# Side-chain swaps in a nanobody against RaiA

The target was the ribosome-associated translation inhibitor RaiA from Vibrio: MKVNMTGKNIELTSAIRAHIESKFKKLEKWQVDIISCQATISEEPNKQKKIEAVISVPKGQLIASASQEDLYAAINEVEQKLERQLNKLRHKPSARRAEKPELEPVE

The starting nanobody, numbered sequentially rather than by an antibody scheme, was: EVQLVESGGGLVQPGGSLRLSCAASGFTISSYVMAWFRQAPGKEREFVAESYRHFQPYYGASVVGRFTMSRDDSKNTVYLQMNSLRAEDTAVYYCAAYEVNDDDRRYVYWGQGTLVTVSS

The two are predicted to dock like this:
Amino acid sequence: MKVNMTGKNIELTSAIRAHIESKFKKLEKWQVDIISCQATISEEPNKQKKIEAVISVPKGQLIASASQEDLYAAINEVEQKLERQLNKLRHKPSARRAEKPELEPVE
Amino acid sequence: EVQLVESGGGLVQPGGSLRLSCAASGFTISSYVMAWFRQAPGKEREFVAESYRHFQPYYGASVVGRFTMSRDDSKNTVYLQMNSLRAEDTAVYYCAAYEVNDDDRRYVYWGQGTLVTVSS
Repeated sequence: MKVNMTGKNIELTSAIRAHIESKFKKLEKWQVDIISCQATISEEPNKQKKIEAVISVPKGQLIASASQEDLYAAINEVEQKLERQLNKLRHKPSARRAEKPELEPVE
Repeated sequence: EVQLVESGGGLVQPGGSLRLSCAASGFTISSYVMAWFRQAPGKEREFVAESYRHFQPYYGASVVGRFTMSRDDSKNTVYLQMNSLRAEDTAVYYCAAYEVNDDDRRYVYWGQGTLVTVSS
């Protein structure tokens, strides 16, 4: 899967790029037509590494972000969050529902 | 306390333009997905647009090409530029937000809405 990557305050080596593409390839198993994938990788204060990703699909966008000291851990966390969103998108007709506390009204 | 306050609604002729604003307080919009929804009388709430940080906004099919969403993080505010307005754009427009890492993409913060009426 092609991921359009941008680095901020960090150099995106070929190893980092390959790792992101390899991890994000797992998203293809959900059989959702992924139109595009964009990621921004940045180094933040306190040695945190942040990855932000936006995936375009036919019925919207899936957005996730993670920050960790270990960049590879942050990449894994974002991939897992996107997987969870893809799974929920497959099981719901509308992915952009307004959330309401409908299960347990507080009285 | 979290608040989203919309403004800029009004009466406009078909083909006209209008710019809505949504000012956020009680949280910083930079870590949220900000969105616009609308609800016409007797209809379900419809997604209009959403925006996250520097990424290109995403638009609903009924408004793509006519509406432009933008944000100003220094003012903690988002905007909706509505061009080529039609009668079917008549609705109450709501600003909404969800935290970027919410797996269900639950819009938990909502404004009170601003009415847009497109009529000759």

All structures and effects on binding were predicted from computer models, and none was measured.

## Variant 1

Binder Arg53 was changed to Gly, Asn101 to Asp and Arg106 to Glu. Arg53 had formed a salt bridge with target Glu52 near target Lys50, Asn101 had rested against target Lys81, and Arg106 had grazed target Glu99.

The predicted interface was about as good as that of the starting design, which remained the baseline. Asp101 paired with target Lys81, while Gly53 and Glu106 made no lasting contact. One salt bridge may have offset the loss of another.

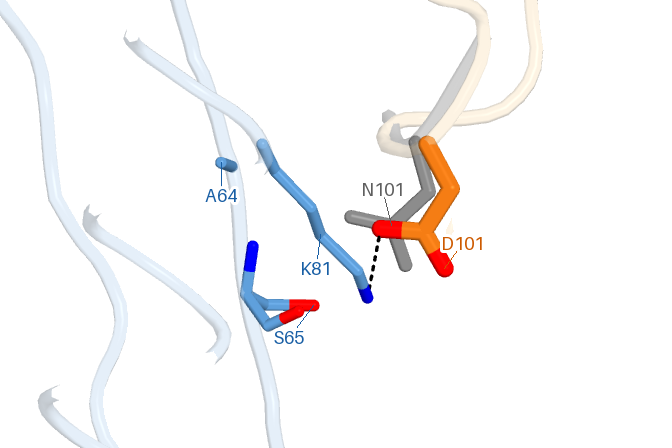
Asn101 to Asp near target Ala64, Ser65 and Lys81, with the old side chain gray, the new one orange and target residues blue. In every panel, a dashed line is a polar contact in that particular model; only those that persist from model to model count as bonds in the text.

## Variant 2

The binder swaps were His54 to Arg, Tyr58 to Leu and Tyr107 to Arg. His54 had hydrogen-bonded to target Thr40, Tyr58 had lain against target Gly60, Gln61 and Arg96, and Tyr107 had brushed target Arg97 and Glu99.

Predicted binding was far worse than the baseline's. The variant could not be placed reliably, so contacts offered no explanation.

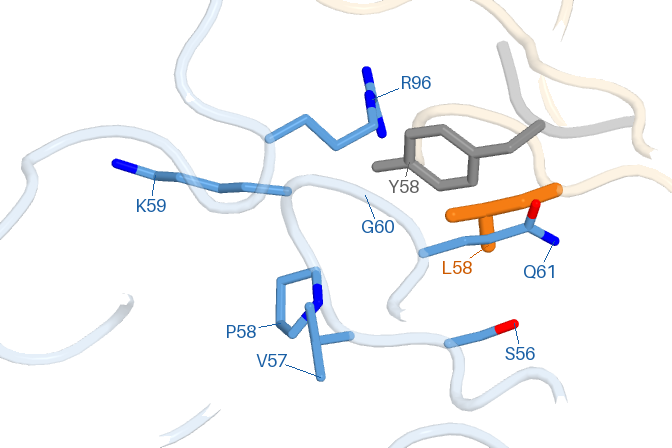
Tyr58 to Leu near target Gly60, Gln61 and Arg96.

## Variant 3

Binder Tyr58, the CDR2 residue against target Gly60, Gln61 and Arg96, was changed to Ile.

The variant was expected to attach about as firmly as the baseline and was not kept. Ile58 still touched target Gly60 and Gln61, and binder Glu50 gained a hydrogen bond to that glutamine. This perhaps balanced packing lost at target Arg96, Ile63 and Glu52.

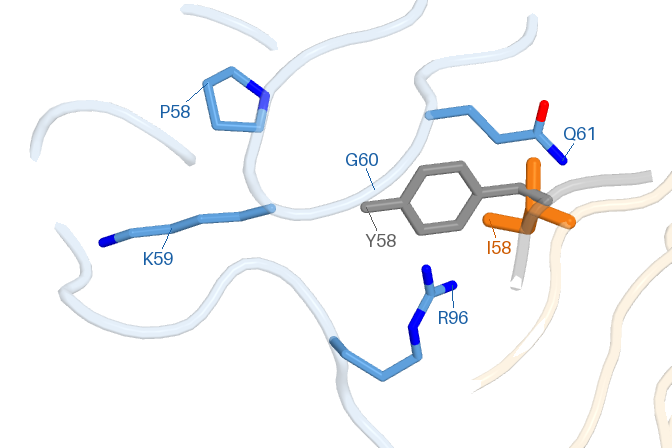
Tyr58 to Ile near target Gly60, Gln61 and Arg96.

## Variant 4

In the binder's CDR3, Val100, which had rested on target Ile63, was changed to Thr.

The swap was expected to lower affinity and was dropped. Thr100 hydrogen-bonded to target Ser65 but left target Ile63, and binder Tyr52 and Tyr58 also lost some packing. Threonine replaces one methyl of valine with a hydroxyl, and in this setting the new bond may not have repaid the lost nonpolar contact.

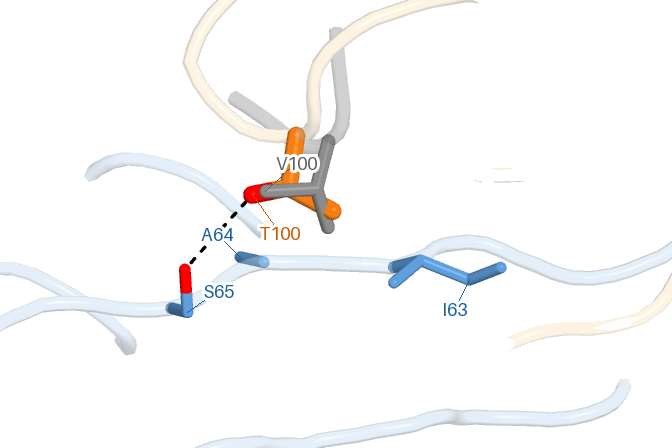
Val100 to Thr beside target Ile63, Ala64 and Ser65.

## Variant 5

Binder Asp104, salt-bridged to Lys88 on a target helix, was changed to Trp.

The computed effect on binding was strongly unfavorable, and no dependable pose emerged. A bulky, neutral ring cannot form a salt bridge, so losing the charge pair was a likely cause.

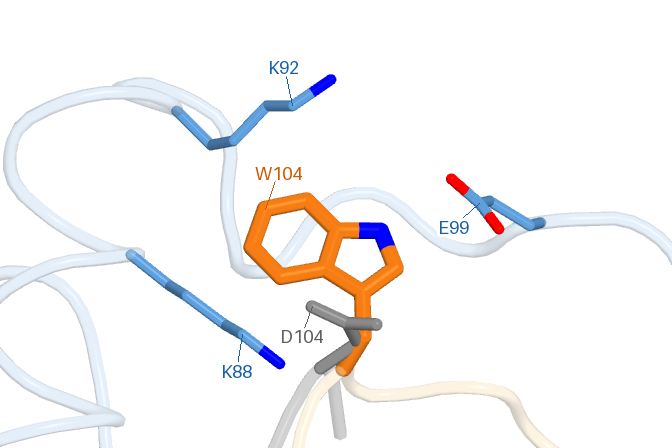
Asp104 to Trp near target Lys88, Lys92 and Glu99.

## Variant 6

Binder Arg53 was changed to Asn, Tyr58 to Ile and Val100 to Thr. Arg53 had paired with target Glu52, Tyr58 had touched target Gly60, Gln61 and Arg96, and Val100 had met target Ile63.

For predicted binding, the combination was detrimental. Its placement was uncertain, but Thr100 was a plausible contributor, having hurt this baseline on its own.

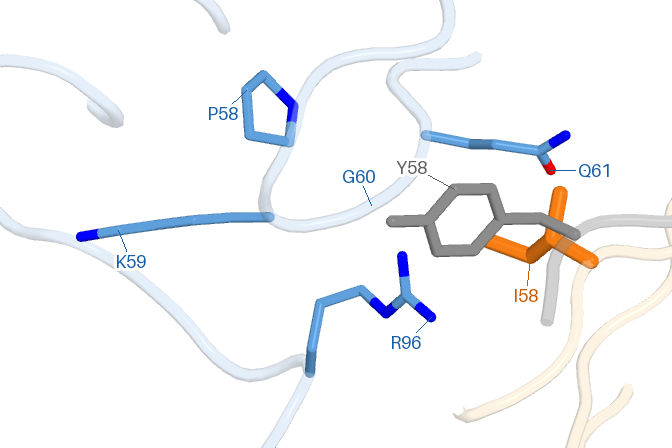
Tyr58 to Ile beside target Gly60, Gln61 and Arg96.

## Variant 7

In the binder's CDR2, Tyr52 was changed to Phe, Arg53 to Asn and Tyr58 to Ile. Tyr52 had touched target Ile63 and hydrogen-bonded to target Glu52, the salt-bridge partner of Arg53. Tyr58 had contacted target Gly60, Gln61 and Arg96.

The predicted interface was better, and this variant became the baseline. Phe52 lay against target Glu52 and Ile63, while Asn53 hydrogen-bonded to that glutamate. Ile58 touched target Gln61, which gained a hydrogen bond with binder Glu50. Keeping a polar partner for target Glu52 while removing a positive charge near target Lys50 may have helped, although no single swap could be credited.

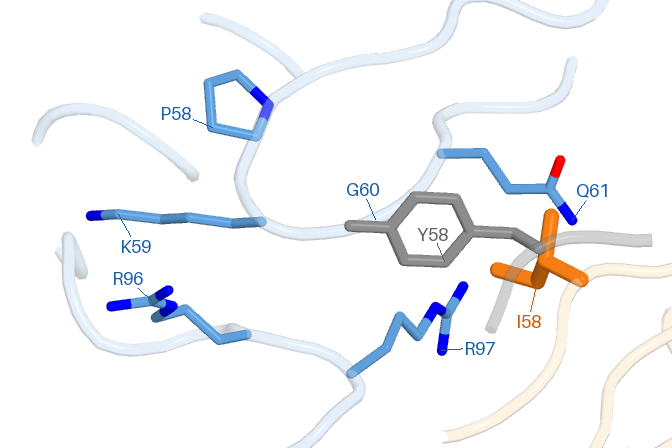
Tyr58 to Ile near target Gly60, Gln61, Arg96 and Arg97.

## Variant 8

Binder Val100, now lying against target Ile63 and Ser65, was changed to Thr.

Modelled binding was far worse than in the new baseline. Without a trustworthy pose, the size of the loss from so small a change went unexplained.

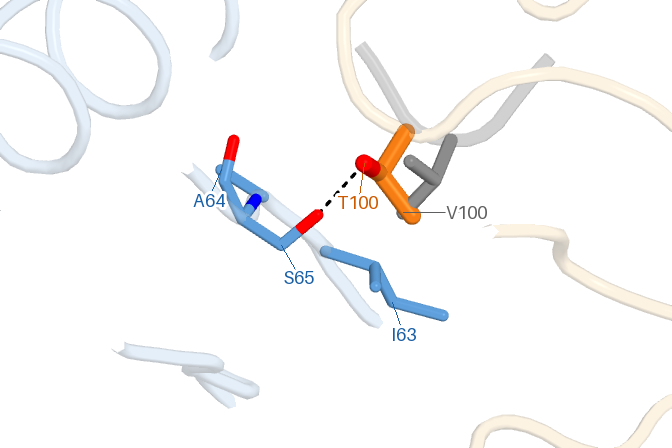
Val100 to Thr near target Ile63, Ala64 and Ser65.

## Variant 9

Binder Val100 was changed to Thr, Arg106 to Glu and Val108 to Pro. Only Val100 had made stable contacts, with target Ile63 and Ser65.

Carrying these swaps, the binder was predicted to attach much less firmly. No clear pose was found, and the added swaps evidently did not rescue Thr100.

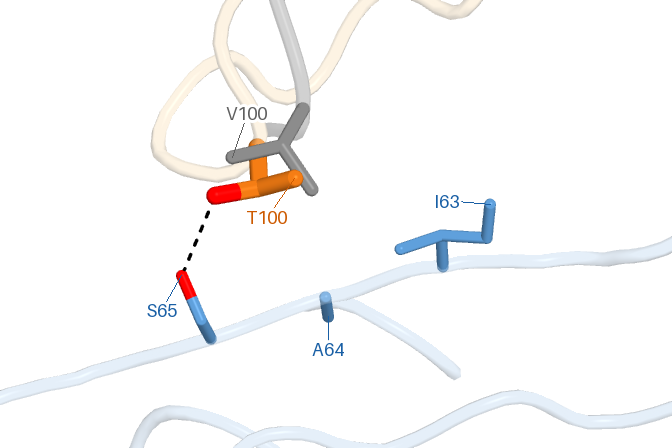
Val100 to Thr alongside target Ile63, Ala64 and Ser65.

## Variant 10

Binder Asp104, still paired with target Lys88, was changed to Arg.

The swap was expected to lower affinity sharply, and the binder's position was unresolved. Arginine would put a positive charge opposite the lysine. Together with the tryptophan result, this suggested that the acid mattered.

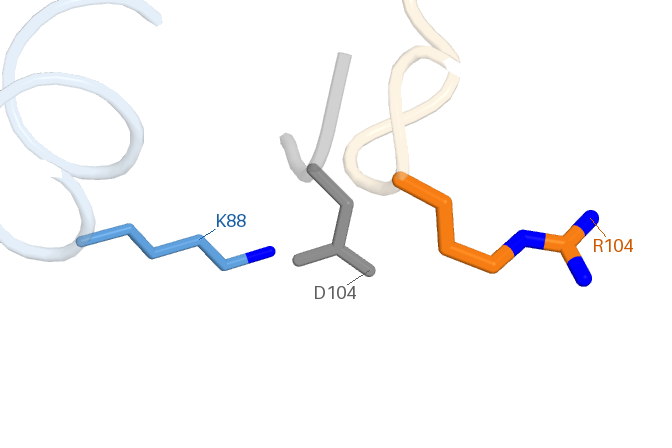
Asp104 to Arg near target Lys88.

## Variant 11

Binder Tyr98 was changed to Arg, Val100 to Thr and Val108 to Pro. Tyr98 had grazed target Ile63, Val100 had rested on target Ile63 and Ser65, and Val108 had lacked a stable contact.

The computed effect on binding was favorable, and all three swaps entered the baseline. Thr100 packed along target Ile63, Ala64 and Ser65 and hydrogen-bonded to the serine, while Arg98 and Pro108 only brushed target Ile63 and Pro101, respectively. Unlike in variant 4, threonine gained its bond without giving up packing. The accompanying swaps may have reshaped CDR3 to allow both, but their contributions were not isolated.

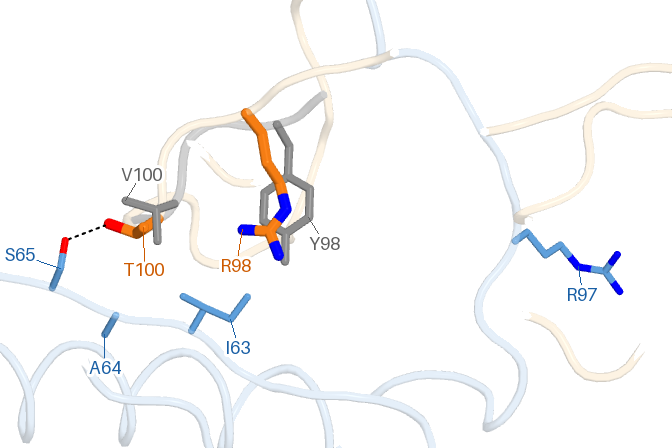
Val100 to Thr and Tyr98 to Arg near target Ile63, Ala64, Ser65 and Arg97.

## Variant 12

The binder swaps were Asn53 to Arg, Asp103 to Tyr and Arg105 to Asn. Asn53 had hydrogen-bonded to target Glu52, Asp103 had paired with target Arg84 and touched target Lys88, and Arg105 had rested on target Leu62.

For predicted binding, the set was highly detrimental. It yielded no reliable pose, possibly because both CDR2 and CDR3 lost established contacts.

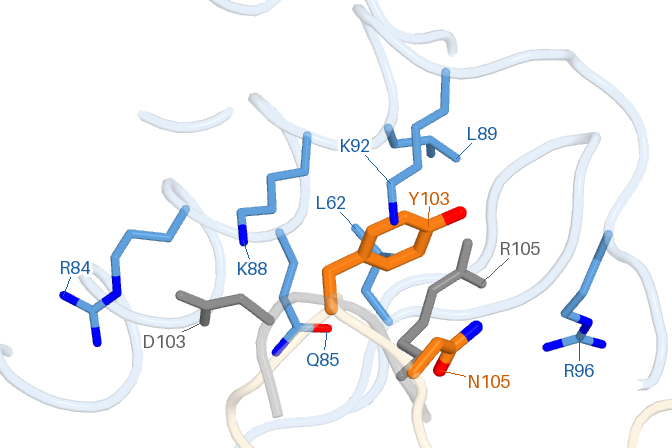
Asp103 to Tyr and Arg105 to Asn, laid onto the baseline's pose near target Leu62, Arg84 and Lys88.

## Variant 13

In the binder's CDR1, Ile29, which had no lasting target contact, was changed to Val.

The predicted interface improved, and the swap joined the baseline. Val29 made no lasting contact either. Binder Arg105 no longer sat near the like-charged target Arg96, but the contacts gave no direct explanation for the effect of shortening residue 29.

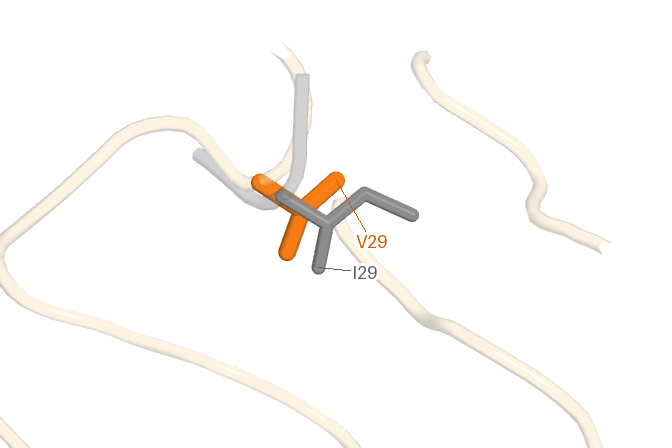
Ile29 to Val, with no target residue close enough to be drawn.

## Variant 14

Binder Phe52 was changed to Ser, Phe55 to Lys and Asp103 to Glu. Phe52 had covered target Glu52 and Ile63, Phe55 had covered target Gln38, Glu52 and Val54, and Asp103 had paired with target Arg84.

Computed binding was far worse than the baseline's, with no credible placement. Removing two rings from the target's strands probably cost packing, though the longer acid may also have fitted poorly.

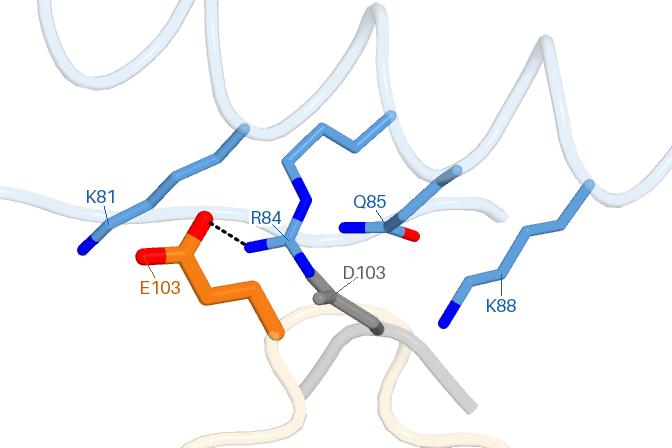
Asp103 to Glu near target Lys81, Arg84, Gln85 and Lys88.

## Variant 15

Binder Phe52, against target Glu52 and Ile63, was changed to Val.

The variant was expected to attach much less firmly and had no well-defined pose. Valine is nonpolar but short, so the position seemed to need the reach or flat face of a ring.

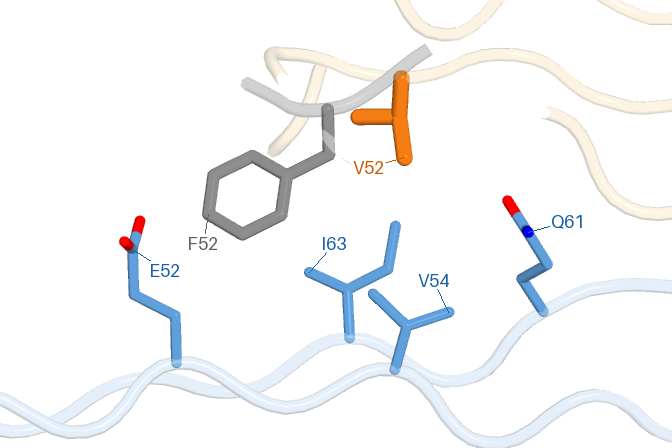
Phe52 to Val near target Glu52, Val54, Gln61 and Ile63.

## Variant 16

Binder Glu50 was changed to Asp, Phe52 to Leu and Tyr107 to Gln. Glu50 had hydrogen-bonded to target Gln61, Phe52 had covered target Glu52 and Ile63, and Tyr107 had grazed target Pro101.

The swaps were expected to reduce affinity greatly, and the pose was uncertain. Loss of the ring was again a plausible cause, as was an acid too short to reach target Gln61.

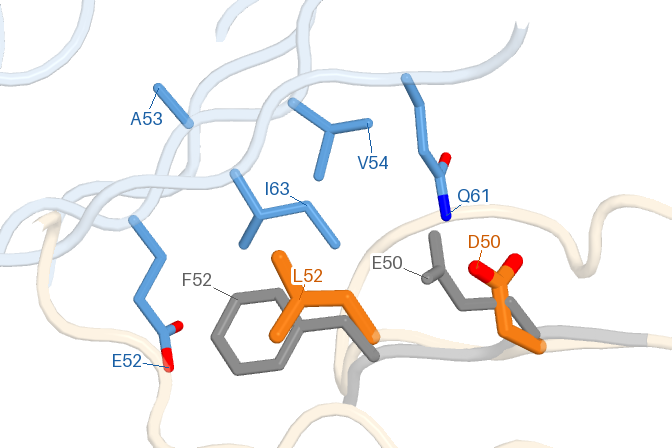
Glu50 to Asp and Phe52 to Leu, laid onto the baseline's pose near target Glu52, Gln61 and Ile63.

## Variant 17

The binder swaps were Phe52 to Tyr, Asp103 to Gly and Pro108 to Asp. Phe52 had touched target Glu52 and Ile63, Asp103 had paired with target Arg84, and Pro108 had brushed target Pro105 and Val106.

The modelled effect on binding was unfavorable, and the pose shifted. Tyr52 kept the ring contacts and hydrogen-bonded to target Glu52, but Gly103 only grazed the helix, Asp108 made no stable contact, and binder Thr100 left target Ala64. The missing salt bridge probably contributed.

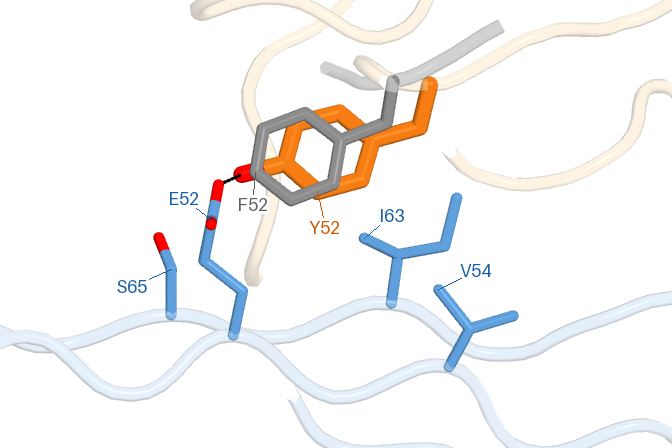
Phe52 to Tyr near target Glu52, Val54, Ile63 and Ser65.

## Variant 18

Binder Asp103, which had paired with target Arg84 and leaned on target Lys88, was changed to His.

For predicted binding, the swap was detrimental. His103 made no lasting contact, and binder Asn101 lost its hydrogen bonds to the backbone of target Ile63 and Ser65, although binder Arg105 gained one to that of target Gln61. The salt bridge may therefore also have steadied CDR3 against the strand.

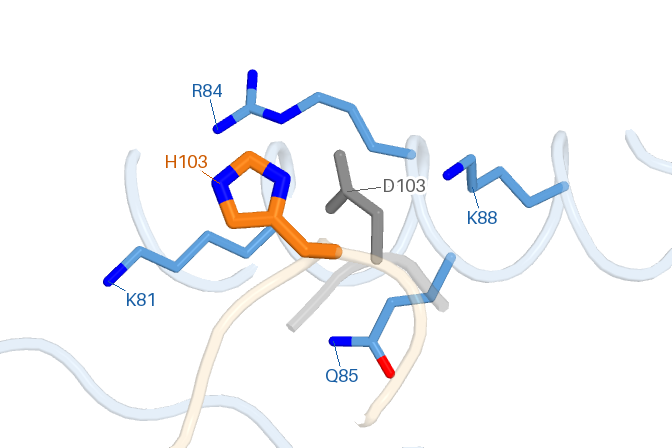
Asp103 to His near target Lys81, Arg84, Gln85 and Lys88.

## Variant 19

Binder Glu50 was changed to Val, Arg98 to Val and Pro108 to Ile. Glu50 had hydrogen-bonded to target Gln61, Arg98 had grazed target Ile63, and Pro108 had brushed target Pro105 and Val106.

The predicted interface was far worse than the baseline's, and no dependable pose emerged. Valine could not keep the side-chain hydrogen bond of Glu50, and the other swaps may have removed the setting that suited binder Thr100.

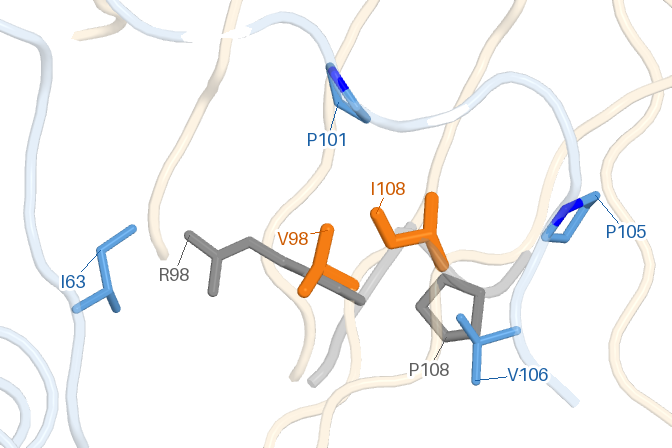
Pro108 to Ile and Arg98 to Val, laid onto the baseline's pose near target Ile63, Pro101, Pro105 and Val106.

## The final design

The best design was variant 13: EVQLVESGGGLVQPGGSLRLSCAASGFTVSSYVMAWFRQAPGKEREFVAESFNHFQPIYGASVVGRFTMSRDDSKNTVYLQMNSLRAEDTAVYYCAARETNDDDRRYPYWGQGTLVTVSS

It carried Ile29 to Val, Tyr52 to Phe, Arg53 to Asn, Tyr58 to Ile, Tyr98 to Arg, Val100 to Thr and Val108 to Pro. Its predicted binding was far better than the starting design's, and its interface was modelled with moderate confidence.

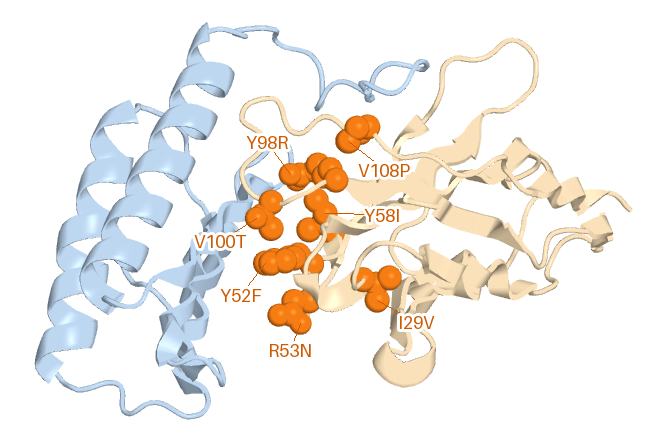
The final complex, with the target pale blue, the binder pale orange and side chains that differ from the start as orange spheres.

## What RaiA wanted from a binder

On the target's strands, the predictions favored aromatic rings flanked by hydrogen bonds. Binder Phe52 and Phe55 covered target Gln38, Glu52, Val54 and Ile63, with the clearest evidence for Phe52. Binder Glu50, Asn53 and His54 bonded to target Gln61, Glu52 and Thr40, respectively, while binder Asn101 held the strand backbone. On the helix, the predictions favored aspartates at binder positions 103 and 104, opposite target Arg84 and Lys88.

Binder position 100 suited a small side chain that stayed against target Ile63, with threonine favored only alongside binder Arg98 and Pro108. Away from the interface, valine was preferred to isoleucine at binder position 29. The predictions argued against removing the binder's ring at 52, replacing either CDR3 salt-bridging aspartate with a neutral or positive residue, or introducing Thr100 alone.